Nanobody substitutions at a site on D-alanyl carrier protein

A serine at the start of a helix marks this site on the target, D-alanyl carrier protein, with an aspartate on one side and hydrophobic residues on the other. Every structure and outcome here is computed, and none is measured.

Target sequence: MKEKVLEIFIEVTGNDEISEDLDLNLFDAGLLDSLAIIEVLLQLEEKLGIKLQPTDLEREDMSTVNKLTAFLENRK

Starting nanobody (VHH): QLQLVESGGGLVQAGGSMRLSCAASRNIALLVVGWHRQAPGKQRELVAKILRGSTDYADSVKGRFTISRDNTKNTVYLQMNSLKVEDTAVYYCAAGAWSGYYDYWGQGTQVTVSS

Numbering is sequential along each chain and follows no antibody scheme. Residues belong to the binder unless identified as the target's. Initially, CDR3 hydrogen-bonds to the serine, target Ser34, and places Trp98 in a pocket between target Ile37, Pro54 and Met62. CDR1 meets target Ile38, and CDR2 meets target Thr55.

Candidate 1 combines R52T and W98H. Arg52 grazes target Gln53. Trp98 contacts target Phe27, Ile37, Pro54, Glu58, Arg59 and Met62 and hydrogen-bonds to the target backbone at Pro54 and Leu57. The pair is predicted to worsen binding relative to the start. No reliable pose emerges, but the smaller, more polar histidine may suit the pocket poorly.

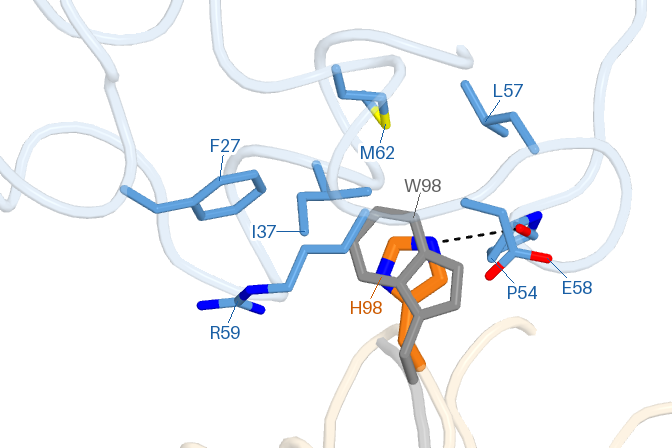
W98H is shown near target Ile37, Pro54 and Met62, with the old side chain gray, the new one orange and target residues blue. These views use one predicted model apiece and draw its polar contacts as dashes; a bond that most other predictions lack is treated as absent in the text.

Candidate 2 carries W98Q, Y101W and Y104L. Trp98 occupies the pocket, Tyr101 rests on target Arg59, and Tyr104 hydrogen-bonds to target Asp33 while covering target Leu35. After these substitutions, the binder shows a predicted loss of affinity against the start. Its placement is uncertain, though putting a polar amide in the pocket is a plausible cost.

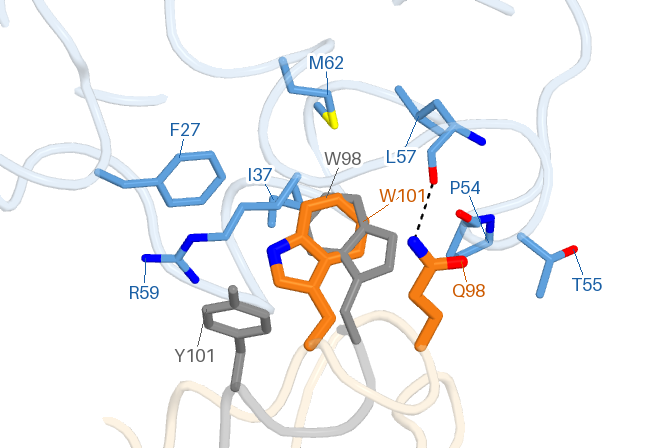
W98Q and Y101W are shown with target Ile37, Pro54 and Arg59.

Candidate 3 pairs D103F with Y104H in CDR3. Asp103 hydrogen-bonds to both the backbone and side chain of target Ser34, while Tyr104 meets target Asp33 and Leu35. Computed affinity is lower than that of the start. The geometry is unresolved, but a phenylalanine side chain cannot supply the aspartate's hydrogen bonds, which may contribute.

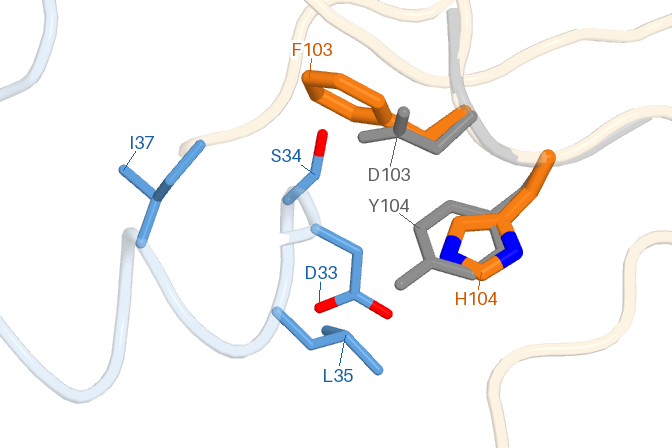
D103F and Y104H are overlaid on the earlier pose near target Asp33, Ser34 and Leu35.

Candidate 4 introduces L30K, where CDR1 touches target Ile38, and D103T, where CDR3 holds target Ser34. This combination is expected to weaken binding compared with the start. No dependable complex results. Threonine may lack the reach and charge to engage the serine as aspartate does, and the lysine's share is unknown.

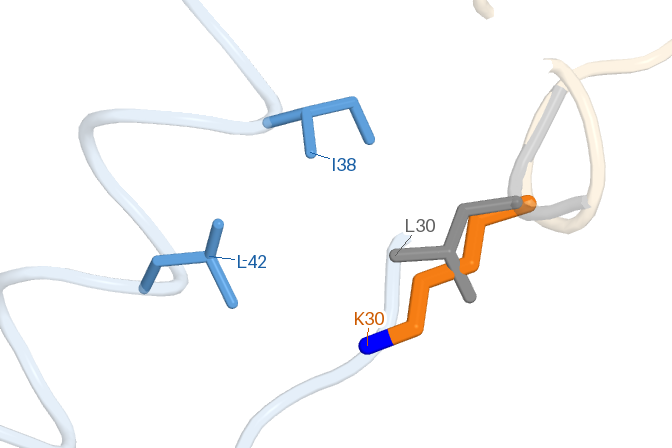
L30K is overlaid on the earlier pose beside target Ile38 and Leu42.

Candidate 5 makes R52N and D103M, changing the residues that brush target Gln53 and hydrogen-bond to target Ser34. With both in place, modelled affinity falls below that of the start. The pose is uncertain, but a third unfavorable candidate lacking Asp103 suggests that its carboxylate matters.

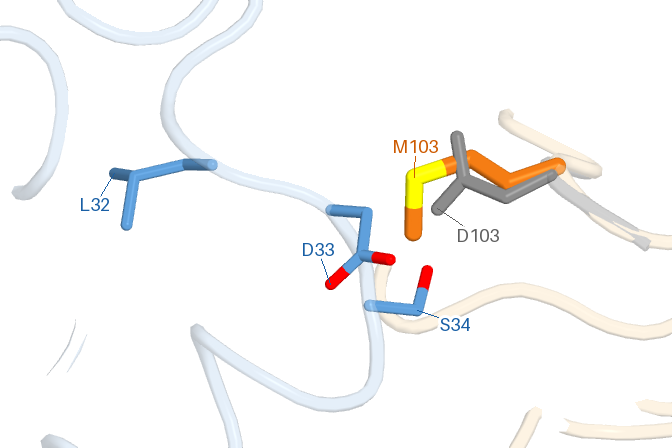
D103M is overlaid on the earlier pose near target Leu32, Asp33 and Ser34.

Candidate 6 uses L30W and Y101W to enlarge the side chains against target Ile38 and Arg59. Predicted affinity is about the same, so the start remains the best design so far. Trp30 keeps target Ile38 and adds target Leu42 and Pro54, while Trp101 stays on target Arg59. The broader contact brings no evident benefit.

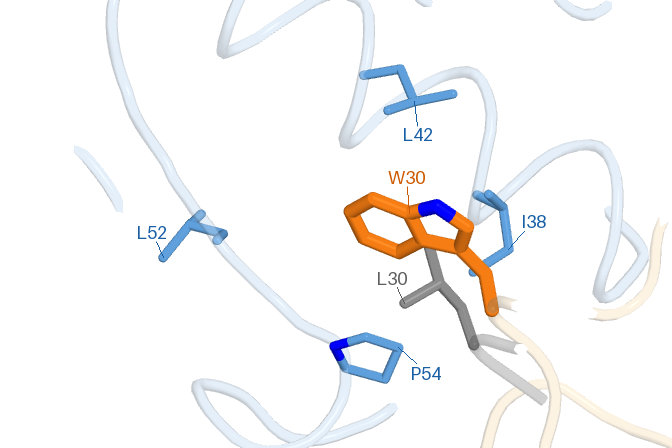
L30W is shown with target Ile38, Leu42 and Pro54.

Candidate 7 combines G96L, W98Y and D103T. Gly96 lightly touches target Ser34, Trp98 fills the pocket, and Asp103 bonds to that serine. The set is predicted to impair binding relative to the start. Without a reliable pose, crowding by leucine, burial of the tyrosine hydroxyl and loss of the carboxylate all remain possible causes.

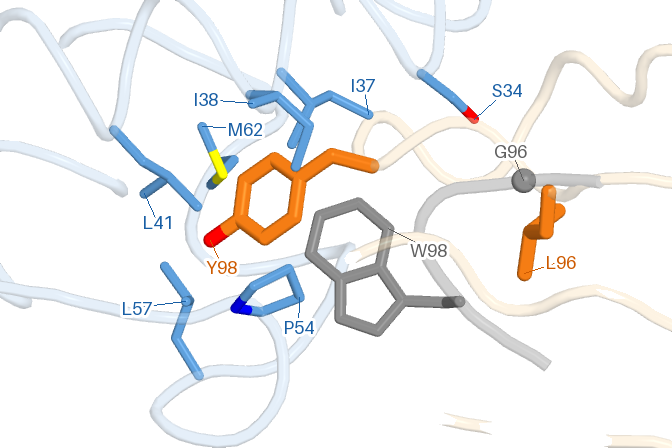
W98Y and G96L are overlaid on the earlier pose near target Ser34, Ile37 and Pro54.

Candidate 8 applies W98Q in the pocket and Y101W beside target Arg59. After these substitutions, the binder is expected to lose affinity against the start, and it cannot be placed reliably. Because candidate 6 tolerates Y101W, glutamine is the likelier cause, perhaps through lost hydrophobic packing.

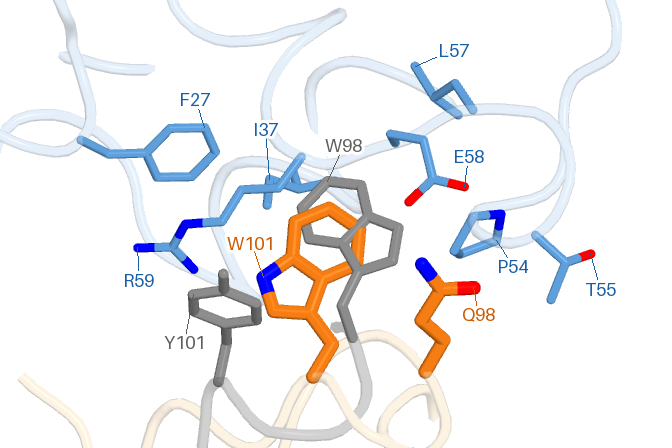
W98Q and Y101W are shown with target Phe27, Pro54 and Arg59.

Candidate 9 alters the same pocket and target Arg59 contacts with W98Y and Y101E. Its computed affinity is lower than the starting design's, with no settled pose. Glutamate could in principle pair with the arginine, but any such gain seems insufficient to offset the changes to both rings.

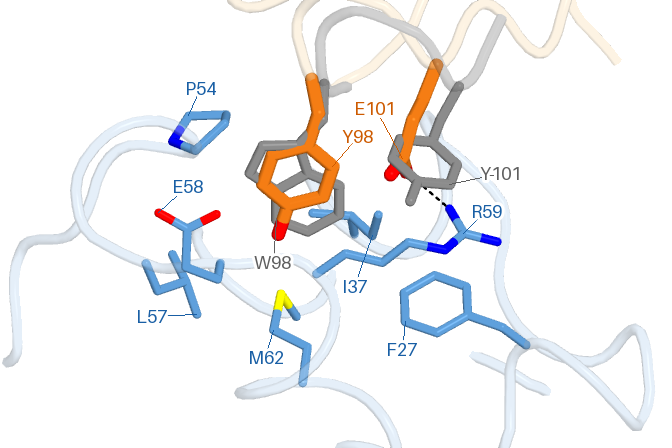
W98Y and Y101E are shown with target Ile37, Arg59 and Met62.

Candidate 10 carries W98T and Y101E, removing the rings in the pocket and against target Arg59. The pair is predicted to bind less well than the start. New contacts cannot be assigned, although threonine is probably too short to span the pocket.

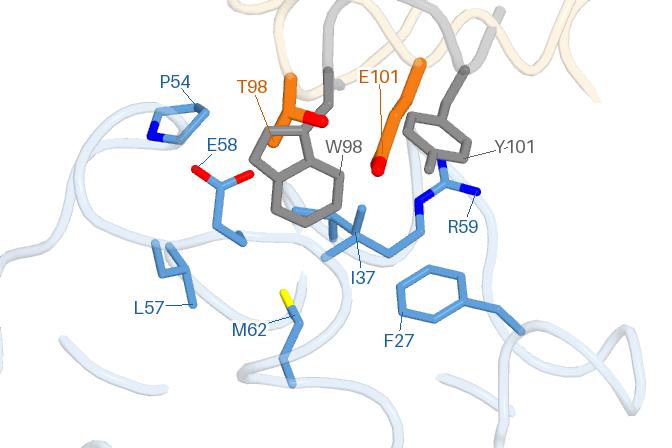
W98T and Y101E are shown with target Pro54, Arg59 and Met62.

Candidate 11 makes L30D, beside target Ile38, and W98F, at the pocket residue that hydrogen-bonds to the target backbone. The binder shows a large predicted gain in affinity and becomes the best design so far. Asp30 still touches target Ile38. Phe98 gives up the hydrogen bonds and target Phe27 but retains target Ile37, Pro54, Glu58, Arg59 and Met62. Elsewhere, Arg26 now contacts target Leu35, and Tyr104 hydrogen-bonds to that residue's backbone. A compact nonpolar ring may let the binder seat better, although neither substitution is tested alone.

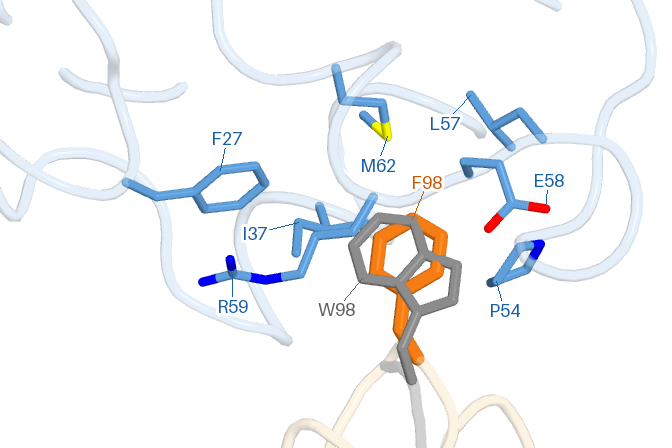
W98F is shown with target Phe27, Ile37, Pro54 and Met62.

Candidate 12 adds L51R, R52G and S99D. Leu51 and Arg52 only graze target Thr55 and Gln53, respectively, and Ser99 has no stable contact. Modelled affinity is higher than in candidate 11, and all three substitutions are carried forward. Arg51 lies against target Pro54 and Thr55, whereas Gly52 and Asp99 make no lasting contact. Arginine's reach may explain the gain, though the others could act through loop shape or charge.

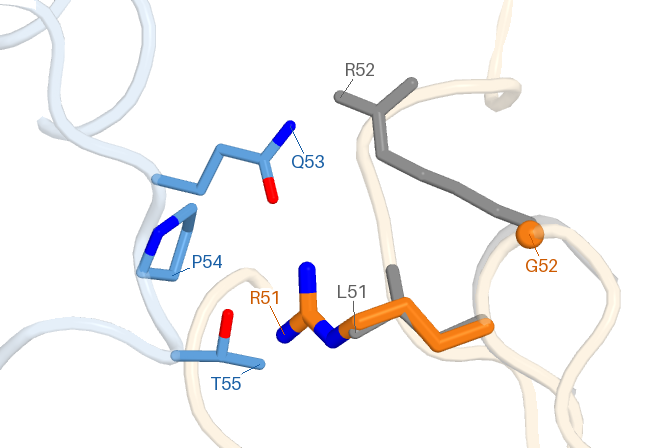
L51R and R52G are shown with target Gln53, Pro54 and Thr55.

Candidate 13 uses R26L and R51M to replace the arginines against target Leu35 and against target Pro54 and Thr55. These changes are expected to weaken binding relative to candidate 12. Leu26 scarcely reaches target Leu35, and Met51 has no steady partner, suggesting that hydrophobicity does not replace arginine's length and polar tip.

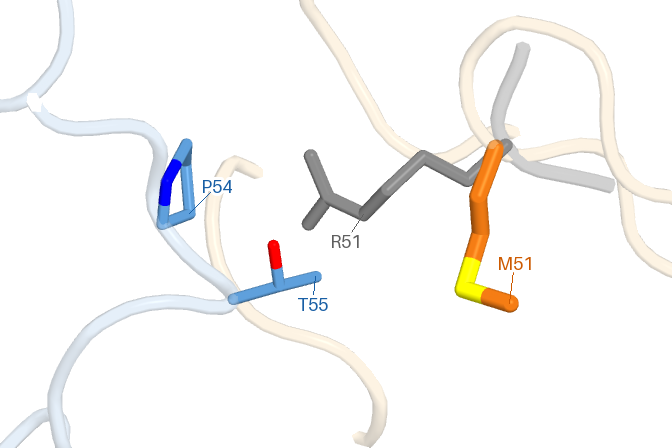
R51M is shown beside target Pro54 and Thr55.

Candidate 14 pairs R51S with Y104L. Arg51 contacts target Pro54 and Thr55, while Tyr104 bonds to target Asp33 and covers target Ser34 and Leu35. After both substitutions, predicted affinity drops below that of candidate 12. Ser51 disengages, Leu104 just brushes target Ser34, and framework Leu2 picks up target Leu35. Lost CDR2 packing is a plausible cause, as in candidate 13.

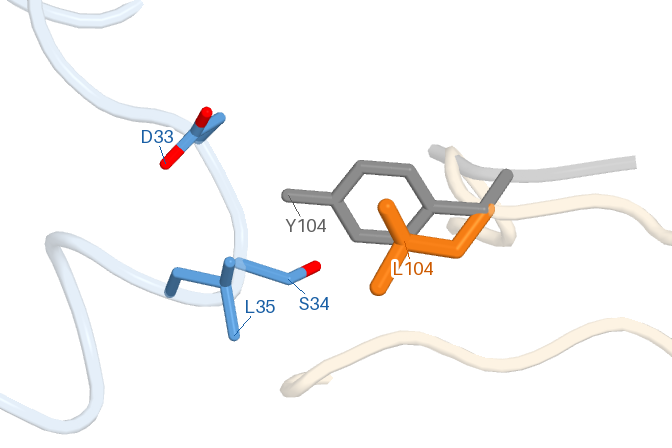
Y104L is shown with target Asp33, Ser34 and Leu35.

Candidate 15 combines L31Q, Y101D and Y104N, at residues touching target Ile38, target Arg59 and target Asp33 through Leu35, respectively. Computed affinity is far lower than in candidate 12. No trustworthy pose is found, but making three packing residues more polar probably removes too much hydrophobic surface.

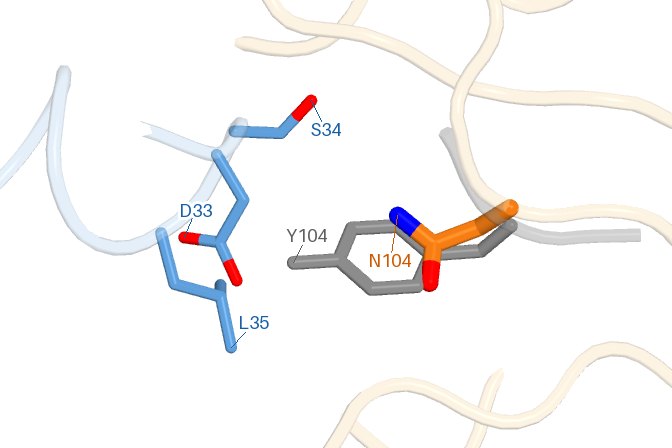
Y104N is shown with target Asp33, Ser34 and Leu35.

Candidate 16 makes D30H beside target Ile38, R51L beside target Pro54 and Thr55, and F98W in the pocket. The set is predicted to bind much more weakly than candidate 12. His30 keeps its contact, Leu51 disengages, and Trp98 recovers target Phe27 and the backbone hydrogen bonds. The contacts do not explain so large a loss, though it fits a preference for Phe98, Asp30 or both, alongside Arg51.

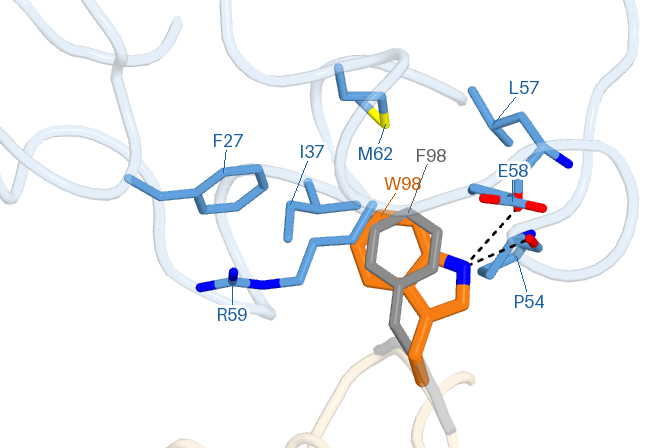
F98W is shown with target Phe27, Pro54 and Leu57.

Candidate 17 introduces R51K, at the contact with target Pro54 and Thr55, and Y104F, at the hydrogen bond to target Asp33. The binder shows a modelled loss of affinity against candidate 12. Lys51 retains only target Thr55, and Phe104 covers target Ser34 and Leu35 without the hydrogen bond. Lysine may pack less broadly than arginine's flat guanidinium group, and the missing hydroxyl could also contribute.

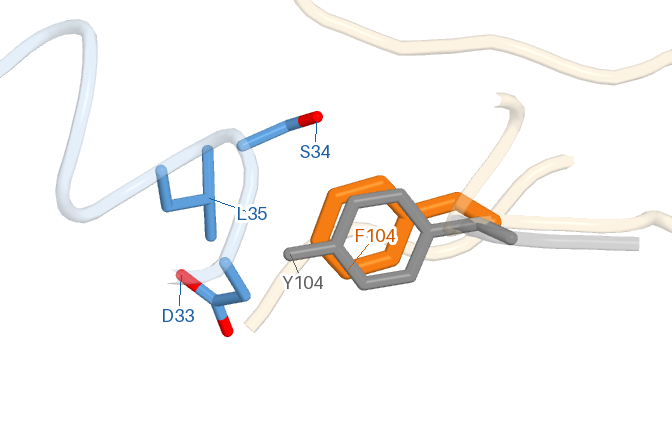
Y104F is shown with target Asp33, Ser34 and Leu35.

Candidate 18 carries A97G and D103P. Both original residues hydrogen-bond to target Ser34, Ala97 through its backbone, and Ala97 also touches target Ile37. Predicted affinity is far below that of candidate 12, and the pose is unresolved. Glycine may loosen CDR3, while proline removes the carboxylate and may distort the loop.

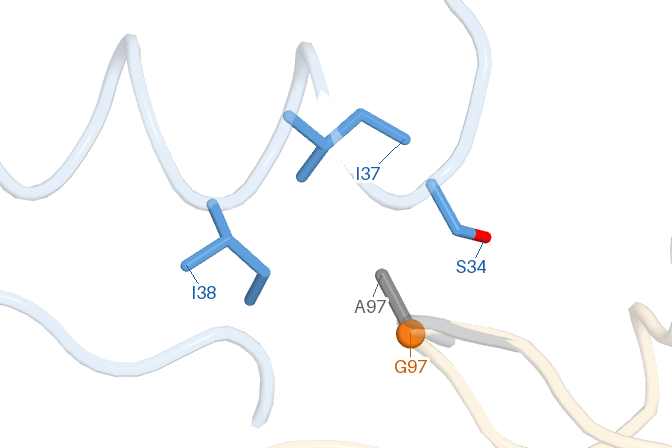
A97G is overlaid on the earlier pose near target Ser34, Ile37 and Ile38.

Candidate 19 pairs I28T with Y104L. Ile28 in CDR1 has no stable target contact, while Tyr104 bonds to target Asp33 and covers target Ser34 and Leu35. The pair is predicted to improve binding over candidate 12 and is kept. Thr28 makes no steady contact and Leu104 only grazes target Ser34, so their contacts do not explain the gain. The result does point to R51S as the likelier liability in candidate 14.

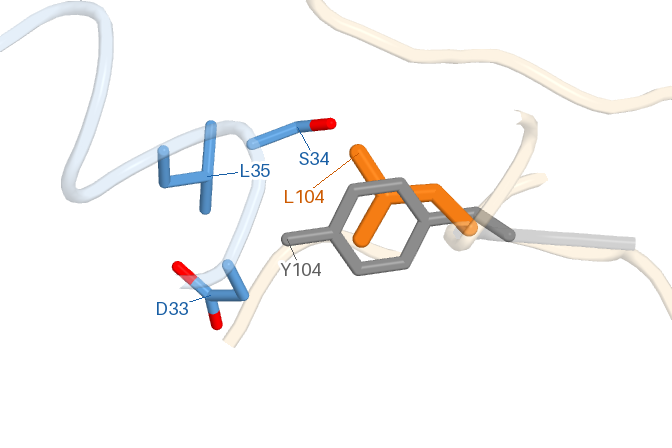
Y104L is shown beside target Asp33, Ser34 and Leu35.

Candidate 19 is the best design overall, carrying I28T, L30D, L51R, R52G, W98F, S99D and Y104L. Its interface is confidently modelled, and its predicted binding is far better than that of the start.

Final sequence: QLQLVESGGGLVQAGGSMRLSCAASRNTADLVVGWHRQAPGKQRELVAKIRGGSTDYADSVKGRFTISRDNTKNTVYLQMNSLKVEDTAVYYCAAGAFDGYYDLWGQGTQVTVSS

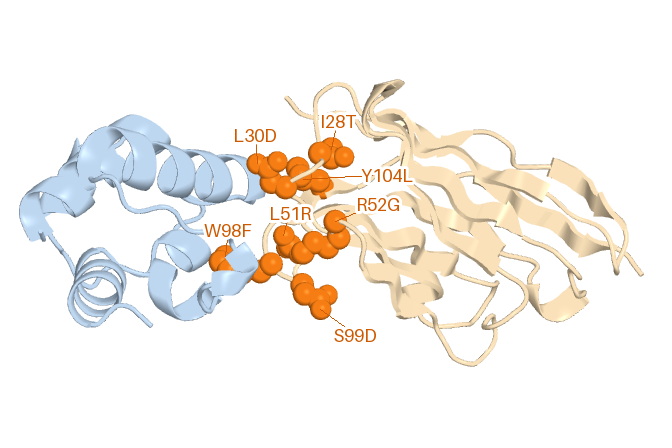
The final complex is shown with the target pale blue, the binder pale orange and side chains that differ from the start as orange spheres.

The predictions favor a binder that holds target Ser34 through the Asp103 carboxylate and the Ala97 backbone, and fills the neighboring pocket with a nonpolar ring at position 98, phenylalanine in the best designs. Around this core, they favor a long arginine at 51 against target Thr55, an aromatic residue at 101 against target Arg59, and Asp30 and Leu31 against target Ile38. Position 104 need not bond to target Asp33, and Leu2 covers target Leu35 in the final design.

The predictions disfavor replacing Asp103 or Arg51, placing histidine, glutamine, threonine or tyrosine at 98, and making several packing residues polar at once. Extra contacts alone do not assure better predicted affinity. Because every candidate changes several residues, each single-position preference remains an inference.